The binder covers a mostly helical face of its target, a TusE/DsrC/DsvC family sulfur relay protein from Desulfobacter. This surface is rich in lysine and takes in a short connecting loop and the nearby C-terminal tail. The binder is an antibody Fv, numbered sequentially along each chain rather than by an antibody scheme. All structures and binding outcomes here are computed, with no affinity measurements behind them.

Target: MATLEFNGKTFEIDEDGFLLDYNMYNEEWVKYVQTQEGIDEMTDEHWKLVEVLQDYYEKNGIAPMVRVLSKLTKFKLKHIYELFPSGPGKGACKMAGLPKPTGCV

Starting Fv: VH: EVKLLESGGGLVQPGGSLKLSCAASGFTVGSYDMNWVRQAPGKGLEWIGEIRKGSTKINYTPSLKDKFIISRDNAKNTLYLQMIKVRSEDTALYYCVREDSDGFGLQSWGQGTLVTVSA VL: QAVVTQESALTTSPGETVTLTCRSSTGAGMEDVLVNWVQEKPDHLFTGLIGGTDNRLPGVPARFSGSLIGDKAALTITGAQTEDEAIYFCALDLKKHTVFGGGTKLTVL

Predicted complex (target, then binder):
């Protein structure tokens, strides 16, 4: 368990940098992860990934598998890595405020 | 009907270069992820690379990235594969492949063009 | 890098269900990648069957399906037909490139 401060906001994170409380997700969390990923500008495709992940998590209580995420977004795996260099788990799920995915990627 | 017609294959000496073409009909080449795949005699398939719809993003098999250049001419509705400093192991049938509209499957293939590298 | 392994050959009969498998040499879970299936008929006639692990492509007969079974991706032909005699390749769609398996020769007798 660790604490992160960014732009005057405090976040509680796990040892891999994922939010401990999904309800702490906000615009400053997005900016923090954006900085970590090296994303200069959030695009509609970045937001589509984030929003699809959040919608799925709110309905199902877990992150979608890559196969399901690709089907829901119509983004193949290579494109997800282009948007989030750390990938669907450590990049996109983290930005979406989801807890660390249980699977290994 | 969707058709892919590869051309430009033939006999080439080691160290030479060759530019393959894939003429597309029945669809706009720039609207689909397009791939090059090869099959050496008696061997399986080897993915060479892709060019993304609507952009200039190109991905290659890592071991092949210095040997090939993929490009696209939307005005001619044509995909290209430039081969650089060819070797005997580059002898193969070269296929142009279109992914499906959602970008997930290797849906439509051409008949291939044969490249033979011999001294 | 990753080696993709398929059965070399399988034999089935018309009307039977046959399952072809595809796995990575690293043992990494197939749920972390996307899998394609491609059919090669004589004289280098290639057609895509499955994309995204389980999406049957437009025009592909309903007897073909893609799935995950254990640590493998699978192509199942439910009620095989004589025209299904072909070579079947899987391909793993990875983060920056695609890797084909060696292909499975399916004989339908």
């Amino acid at each position: 368990m660790a604490t992160l401060e960014f732009n005057g906001k405090t976040f509680e994170i796990d040892e891999d940098g994922f939010l401990l409380d999904y309800n702490m997700y906000n615009e400053e969390w997005v900016k923090y992860v954006q900085t970590q990923e090296g994303i200069d500008e959030m695009t509609d495709e970045h937001w589509k990934l984030v929003e699809v992940l959040q919608d799925y998590y709110e309905k199902n209580g877990i992150a979608p598998m890559v196969r399901v995420l690709s089907k829901l977004t119509k983004f193949k795996l290579k494109h997800i890595y282009e948007l989030f260099p750390s990938g669907p788990g450590k990049g996109a799920c983290k930005m979406a405020g989801l807890p660390k995915p249980t699977g290994c990627v | 009907e969707v058709k892919l017609l590869e051309s430009g294959g033939g006999l080439v000496q080691p160290g030479g270069s060759l530019k393959l073409s894939c003429a597309a009909s029945g669809f706009t080449v720039g609207s689909y992820d397009m791939n090059w795949v090869r099959q050496a005699p008696g061997k399986g398939l080897e993915w060479i690379g892709e060019i993304r719809k609507g952009s200039t993003k190109i991905n290659y098999t890592p071991s092949l990235k210095d040997k090939f250049i993929i490009s696209r001419d939307n005005a001619k509705n044509t995909l290209y594969l430039q081969m650089i400093k060819v070797r005997s192991e580059d002898t193969a049938l070269y296929y142009c492949v279109r992914e499906d509209s959602d970008g997930f499957g290797l849906q439509s293939w051409g008949q291939g063009t044969l490249v033979t590298v011999s001294a | 890098q990753a080696v993709v392994t398929q059965e070399s050959a399988l034999t089935t009969s018309p009307g039977e269900t046959v399952t072809l498998t595809c796995r990575s040499s690293t043992g990494a879970g197939m749920e972390d990648v996307l899998v394609n299936w491609v059919q090669e008929k004589p004289d280098h006639l290639f057609t895509g069957l499955i994309g995204g692990t389980d999406n049957r492509l437009p025009g592909v007969p309903a007897r073909f399906s893609g799935s995950l079974i254990g640590d493998k991706a699978a192509l199942t032909i439910t009620g095989a037909q004589t025209e299904d005699e072909a070579i079947y390749f899987c391909a793993l769609d990875l983060k920056k490139h695609t890797v084909f398996g060696g292909g499975t020769k399916l004989t339908v007798l």

Each mutant is built on, and compared with, the best design so far, which I call the reference.

The first mutant is heavy D33G, in CDR-H1, where the aspartate forms a salt bridge with target Lys76. Predicted binding is weaker. Glycine makes no lasting contact, and heavy Trp47 also loses its hold on target Lys78. Heavy Glu50 and Glu99 still pair with Lys76, but they apparently cannot make up for the missing carboxylate.

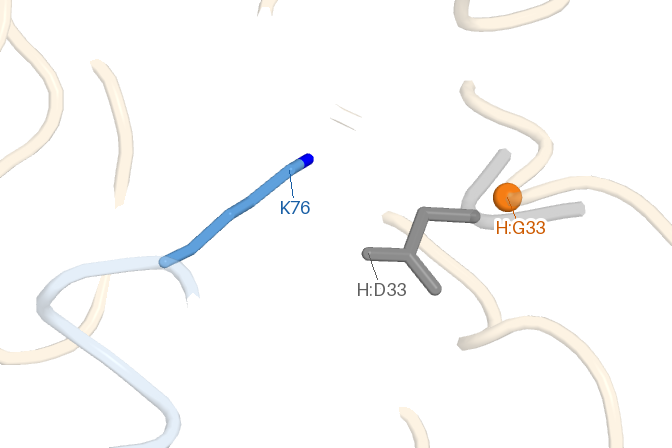
Heavy D33G beside target Lys76, with the old side chain in gray, the new one in orange and the target in blue. Only one of the repeated predictions is pictured each time, with dashes for its possible hydrogen bonds; the discussion ignores those that don't recur across predictions.

Heavy F104I replaces a CDR-H3 ring that lies against target Ser70, Lys71, Lys74 and Lys76. The mutation is predicted to weaken binding. Isoleucine keeps none of those contacts. A flat ring can rest on the hydrocarbon stems of lysines, and a shorter, branched side chain probably cannot reach them.

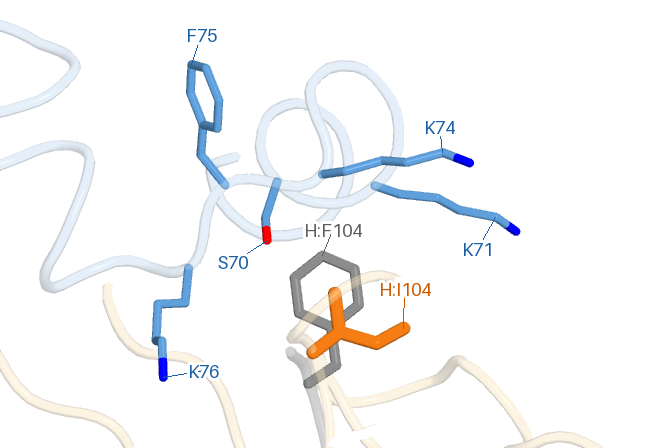
Heavy F104I with target Ser70, Lys71, Lys74, Phe75 and Lys76.

Next, heavy F104W is combined with heavy N59F and G103K. Besides the Phe104 patch, this involves Asn59, which grazes target Lys78 and Glu82, and Gly103, which grazes Lys76. Predicted affinity is lower. Tryptophan covers target Ser70, Lys74, Phe75 and Lys76, and Phe59 leans on Lys78, while Lys103 finds no partner. Light Asn55 loses its hydrogen bond to target Lys71. Extra positive charge near this basic surface may be the problem, but the mutations cannot be separated.

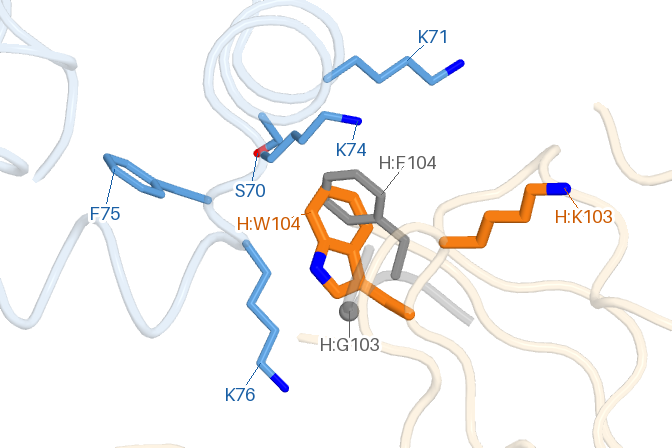
Heavy F104W and G103K near target Ser70, Lys71, Lys74, Phe75 and Lys76.

Heavy F104L comes with light G29K and T98D. Phe104 sits on its lysine patch, Gly29 has no steady contact, and Thr98 in CDR-L3 hydrogen-bonds to target Lys78. The combination is predicted to be neutral, so the reference stays. Leucine only brushes target Ser70 and Lys29 stays out of the interface, but Asp98 forms a salt bridge with Lys78. That charge pair might offset the lost packing.

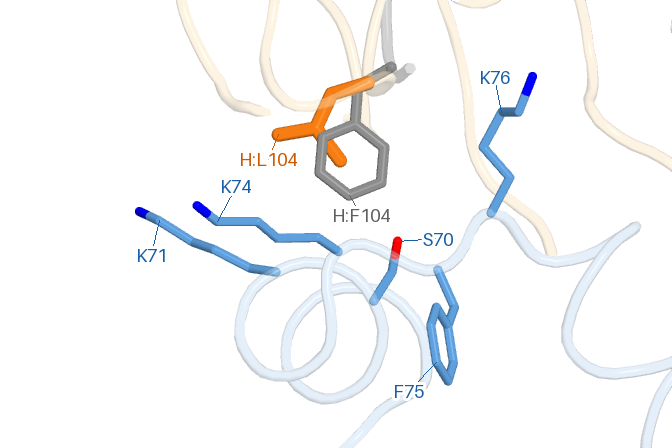
Heavy F104L with target Ser70, Lys71, Lys74, Phe75 and Lys76.

Light G52A adds a methyl group in CDR-L2, where glycine makes only glancing contact with target Arg67. Predicted binding is essentially unchanged, and the mutation is not kept. Alanine is just as marginal to Arg67. The methyl seems tolerated, even though the hydrogen bond from light Asn55 to target Lys71 disappears.

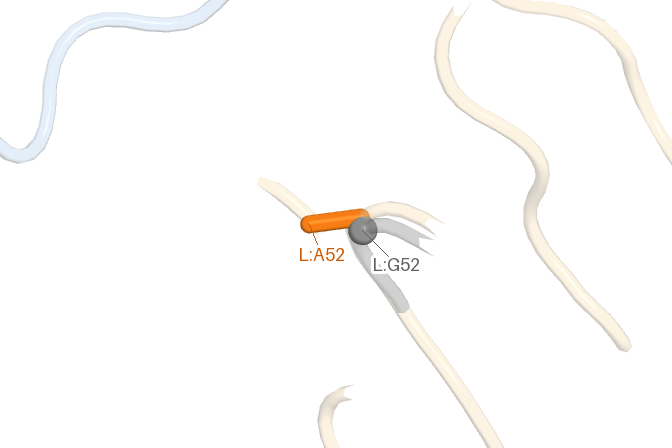
Light G52A, with no target residue close enough to draw.

Light A28I enlarges a CDR-L1 residue that has no steady contact with the target. It is predicted to strengthen binding, and this mutant becomes the reference. Isoleucine does not engage the target either, so the contacts offer no explanation. An effect on the shape of the loop is possible, but that is a guess.

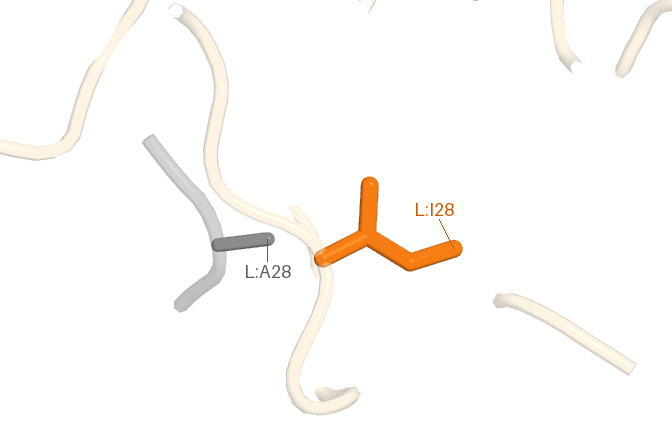
Light A28I, with no target residue within drawing range.

Heavy F104L is now tried alone. In the current reference, the phenylalanine rests on target Lys74, Phe75 and Lys76. The mutation is predicted to be deleterious. Leucine again only skims Ser70, and the salt bridge from light Asp54 to target Lys71 is lost. As with isoleucine, hydrophobicity without reach seems insufficient. This also suggests that a companion mutation compensated in the earlier leucine mutant, although the backgrounds differ.

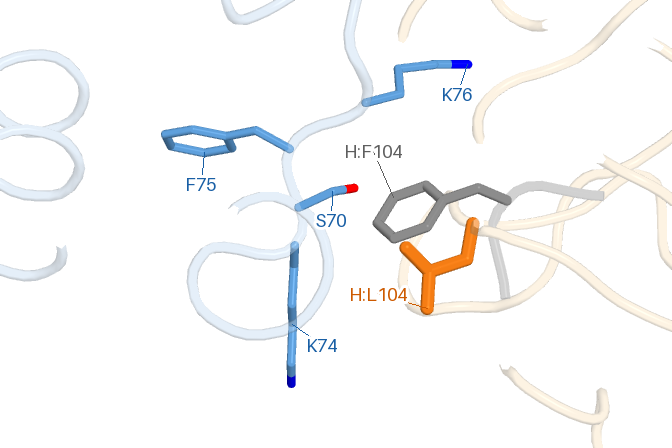
Heavy F104L with target Ser70, Lys74, Phe75 and Lys76.

Another mutant joins heavy R52D with light D32Y and K95L. Arg52, in CDR-H2, forms a salt bridge with target Glu82 and lies against Lys76 despite their like charges. Asp32 lightly touches target Val66, Leu77 and Val105, and Lys95 rests on Tyr81. Predicted binding is much weaker. No reliable binding arrangement emerges, so the new contacts cannot be read. Putting an acid where Arg52 faced Glu82 is one plausible cause.

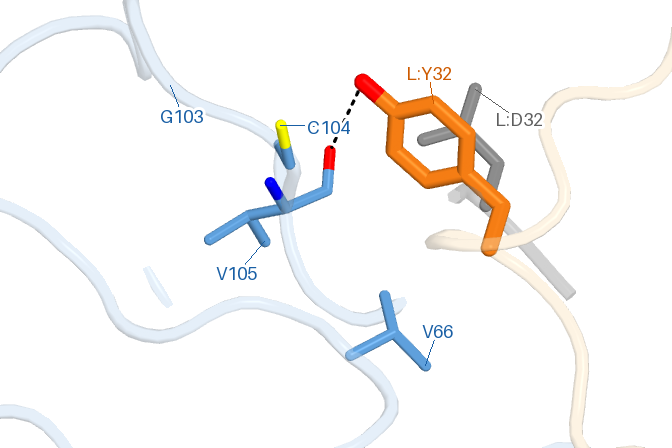
Light D32Y near target Val66, Gly103, Cys104 and Val105.

Heavy N59E and F104M are then combined with light E31F. Asn59 sits at the fringe of target Lys78 and Glu82, Phe104 covers the Lys74 to Lys76 loop, and Glu31 contacts Met65. Predicted affinity is far lower. Methionine preserves the ring's contacts, and Phe31 touches target Met65 and Gly103, but Glu59 lands close to Glu82. Repulsion between those acids is a reasonable suspect, though it is not tested alone.

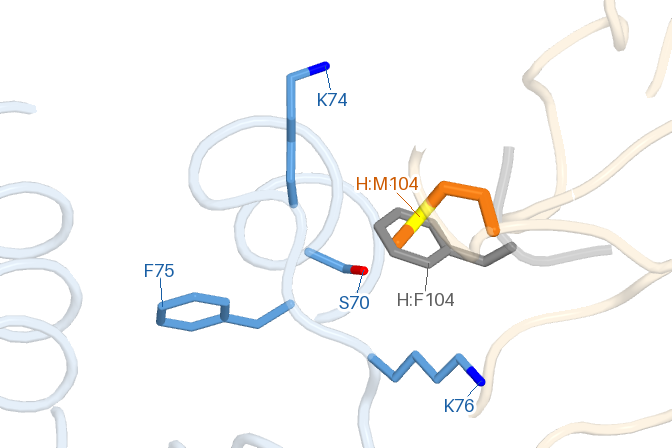
Heavy F104M with target Ser70, Lys74, Phe75 and Lys76.

Heavy R52G and F104L, together with light D54Y, alter the Arg52 bridge to target Glu82, the ring on the lysine loop, and the Asp54 bridges to target Arg67 and Lys71. The set is predicted to weaken binding greatly. The Fv docks differently, with Gly52 out of contact, Leu104 on target Val68 and Lys71, and Tyr54 on Ile62 and Cys104. Losing several anchors at once probably leaves too little to hold the original orientation.

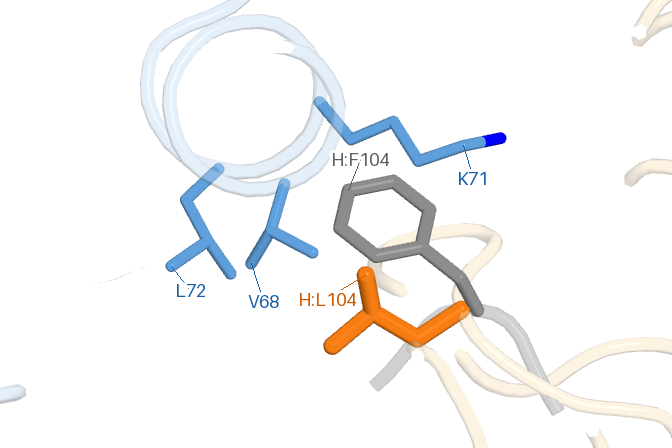
Heavy F104L near target Val68, Lys71 and Leu72, with the reference binder superimposed on the mutant's pose.

Heavy R52K and F104L are also tried with light T53R. Along with the same Arg52 and Phe104 contacts, this changes a CDR-L2 threonine that lies against target Arg67. Predicted binding is far weaker, and the Fv again shifts. Lys52 ends up near the like charge of target Lys71, Leu104 meets Val68, Lys71 and Leu72, and Arg53 meets Met65. Keeping a positive charge at heavy 52 does not preserve the pose in this combination, perhaps partly because Arg53 would otherwise face Arg67.

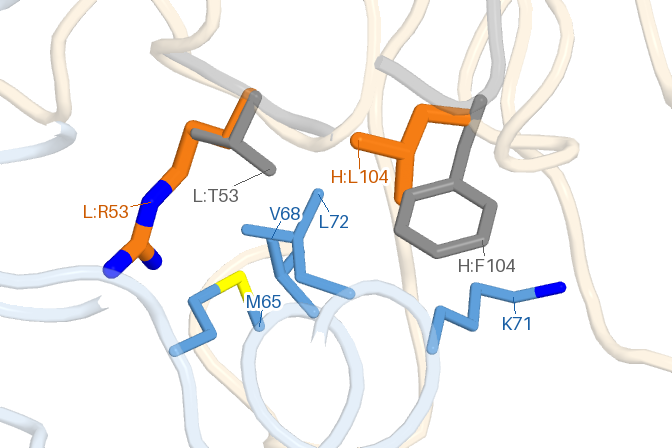
Heavy F104L and light T53R near target Met65, Val68, Lys71 and Leu72, with the reference binder overlaid on the mutant's pose.

Heavy R52Y changes only the arginine that contacts target Lys76 and pairs with Glu82. It is predicted to be strongly deleterious. Tyrosine touches Glu82 and hydrogen-bonds to it, but the salt bridge and the Lys76 contact are gone. A neutral hydrogen bond appears to be a poor substitute for arginine's charge and reach. Loss of the arginine could therefore account for much of the predicted drop in the combined mutants at this position.

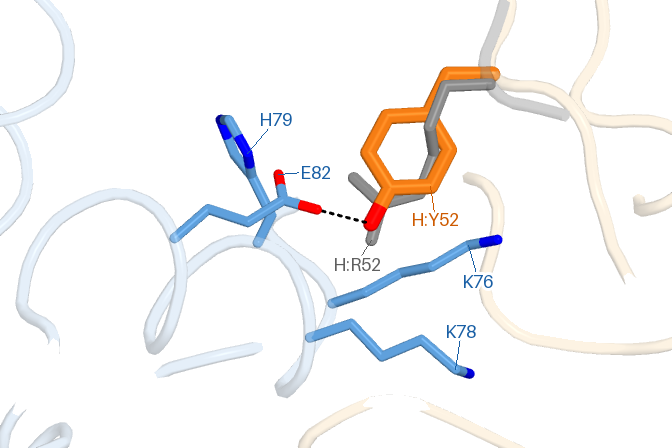
Heavy R52Y with target Lys76, Lys78, His79 and Glu82.

Light T53Q lengthens the side chain that sits against target Arg67. Predicted affinity is lower. Glutamine still touches Arg67, while light Leu34 loses contact with target Ser70. The compact threonine may simply fit better, but the contacts say little more.

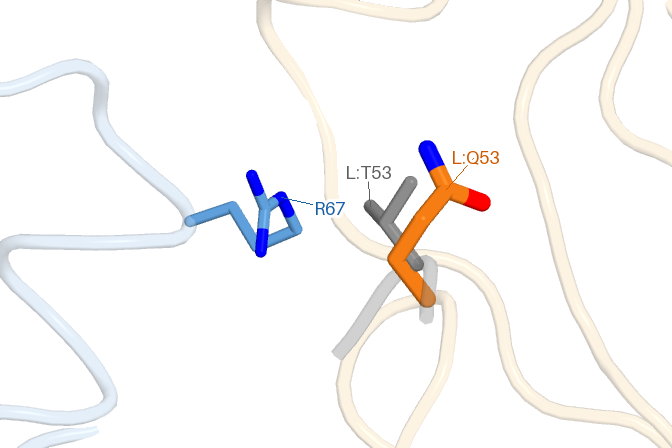
Light T53Q beside target Arg67.

Heavy E50D and E99H come with light L94F. Both glutamates form salt bridges with target Lys76, Glu50 also lies along Lys78, and Leu94 brushes Leu77 and Lys78. The mutant is predicted to weaken binding sharply, and it yields no trustworthy docked structure. Shortening one acid and replacing another probably disrupts the cluster around Lys76, though the bulkier Phe94 could contribute.

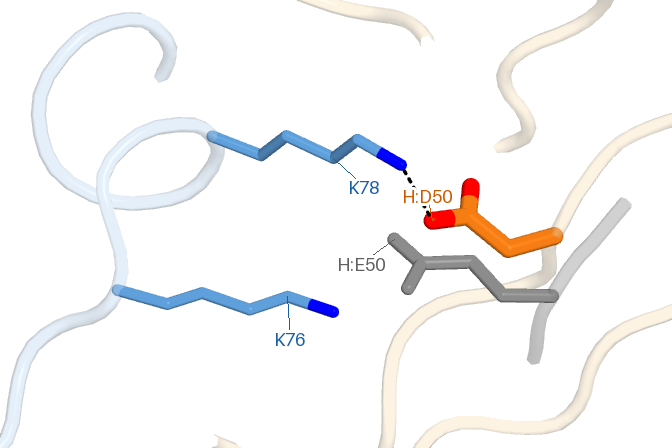
Heavy E50D with target Lys76 and Lys78.

Light N55S, D93E and T98D change an asparagine that hydrogen-bonds to target Lys71, an aspartate that forms a salt bridge with Lys78, and a threonine that hydrogen-bonds to Lys78. Together they are predicted to be beneficial, and they become the reference. Ser55 only grazes Lys71. The longer Glu93 lies along target Lys76, Leu77 and Lys78 and hydrogen-bonds to the backbone of Leu77 and Lys78. Asp98 takes over the salt bridge to Lys78, and heavy Glu50 gains one too. The likely advantage is engaging both backbone and charge, but no single mutation can take the credit.

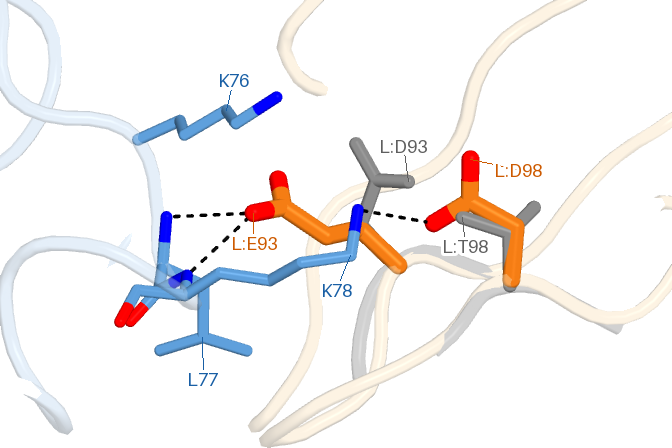
Light D93E and T98D with target Lys76, Leu77 and Lys78.

That mutant is the best design overall, carrying light A28I, N55S, D93E and T98D with an unchanged heavy chain. Its predicted binding is much stronger than that of the starting Fv, and its interface is modelled with confidence.

Final Fv: VH: EVKLLESGGGLVQPGGSLKLSCAASGFTVGSYDMNWVRQAPGKGLEWIGEIRKGSTKINYTPSLKDKFIISRDNAKNTLYLQMIKVRSEDTALYYCVREDSDGFGLQSWGQGTLVTVSA VL: QAVVTQESALTTSPGETVTLTCRSSTGIGMEDVLVNWVQEKPDHLFTGLIGGTDSRLPGVPARFSGSLIGDKAALTITGAQTEDEAIYFCALELKKHDVFGGGTKLTVL

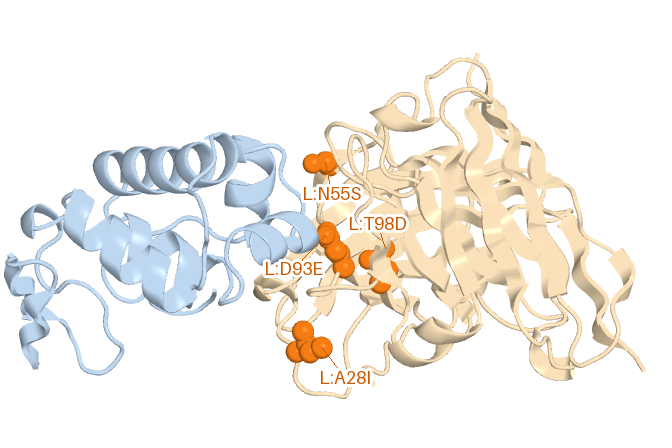
The whole final complex, with the target in pale blue, the binder in pale orange and side chains that differ from the start as orange spheres.

For this target, the predictions favor carboxylates placed against the basic residues: heavy Asp33, Glu50 and Glu99 around Lys76, heavy Glu50 and light Asp98 at Lys78, heavy Asp102 at Lys74, and light Asp54 at Arg67 and Lys71. Of these, only Asp33 is tested alone. They also favor light Glu93 reaching the target backbone, as part of its combination, and isoleucine at light 28 for reasons the contacts leave open.

The models prefer arginine at heavy 52 for target Glu82, phenylalanine at heavy 104 across the Lys74 to Lys76 loop, and a compact threonine at light 53. Avoid leucine or isoleucine at heavy 104, replacing Arg52, or thinning the acids around Lys76. More tentatively, avoid adding an acid beside Glu82 or new positive charge facing the basic patch.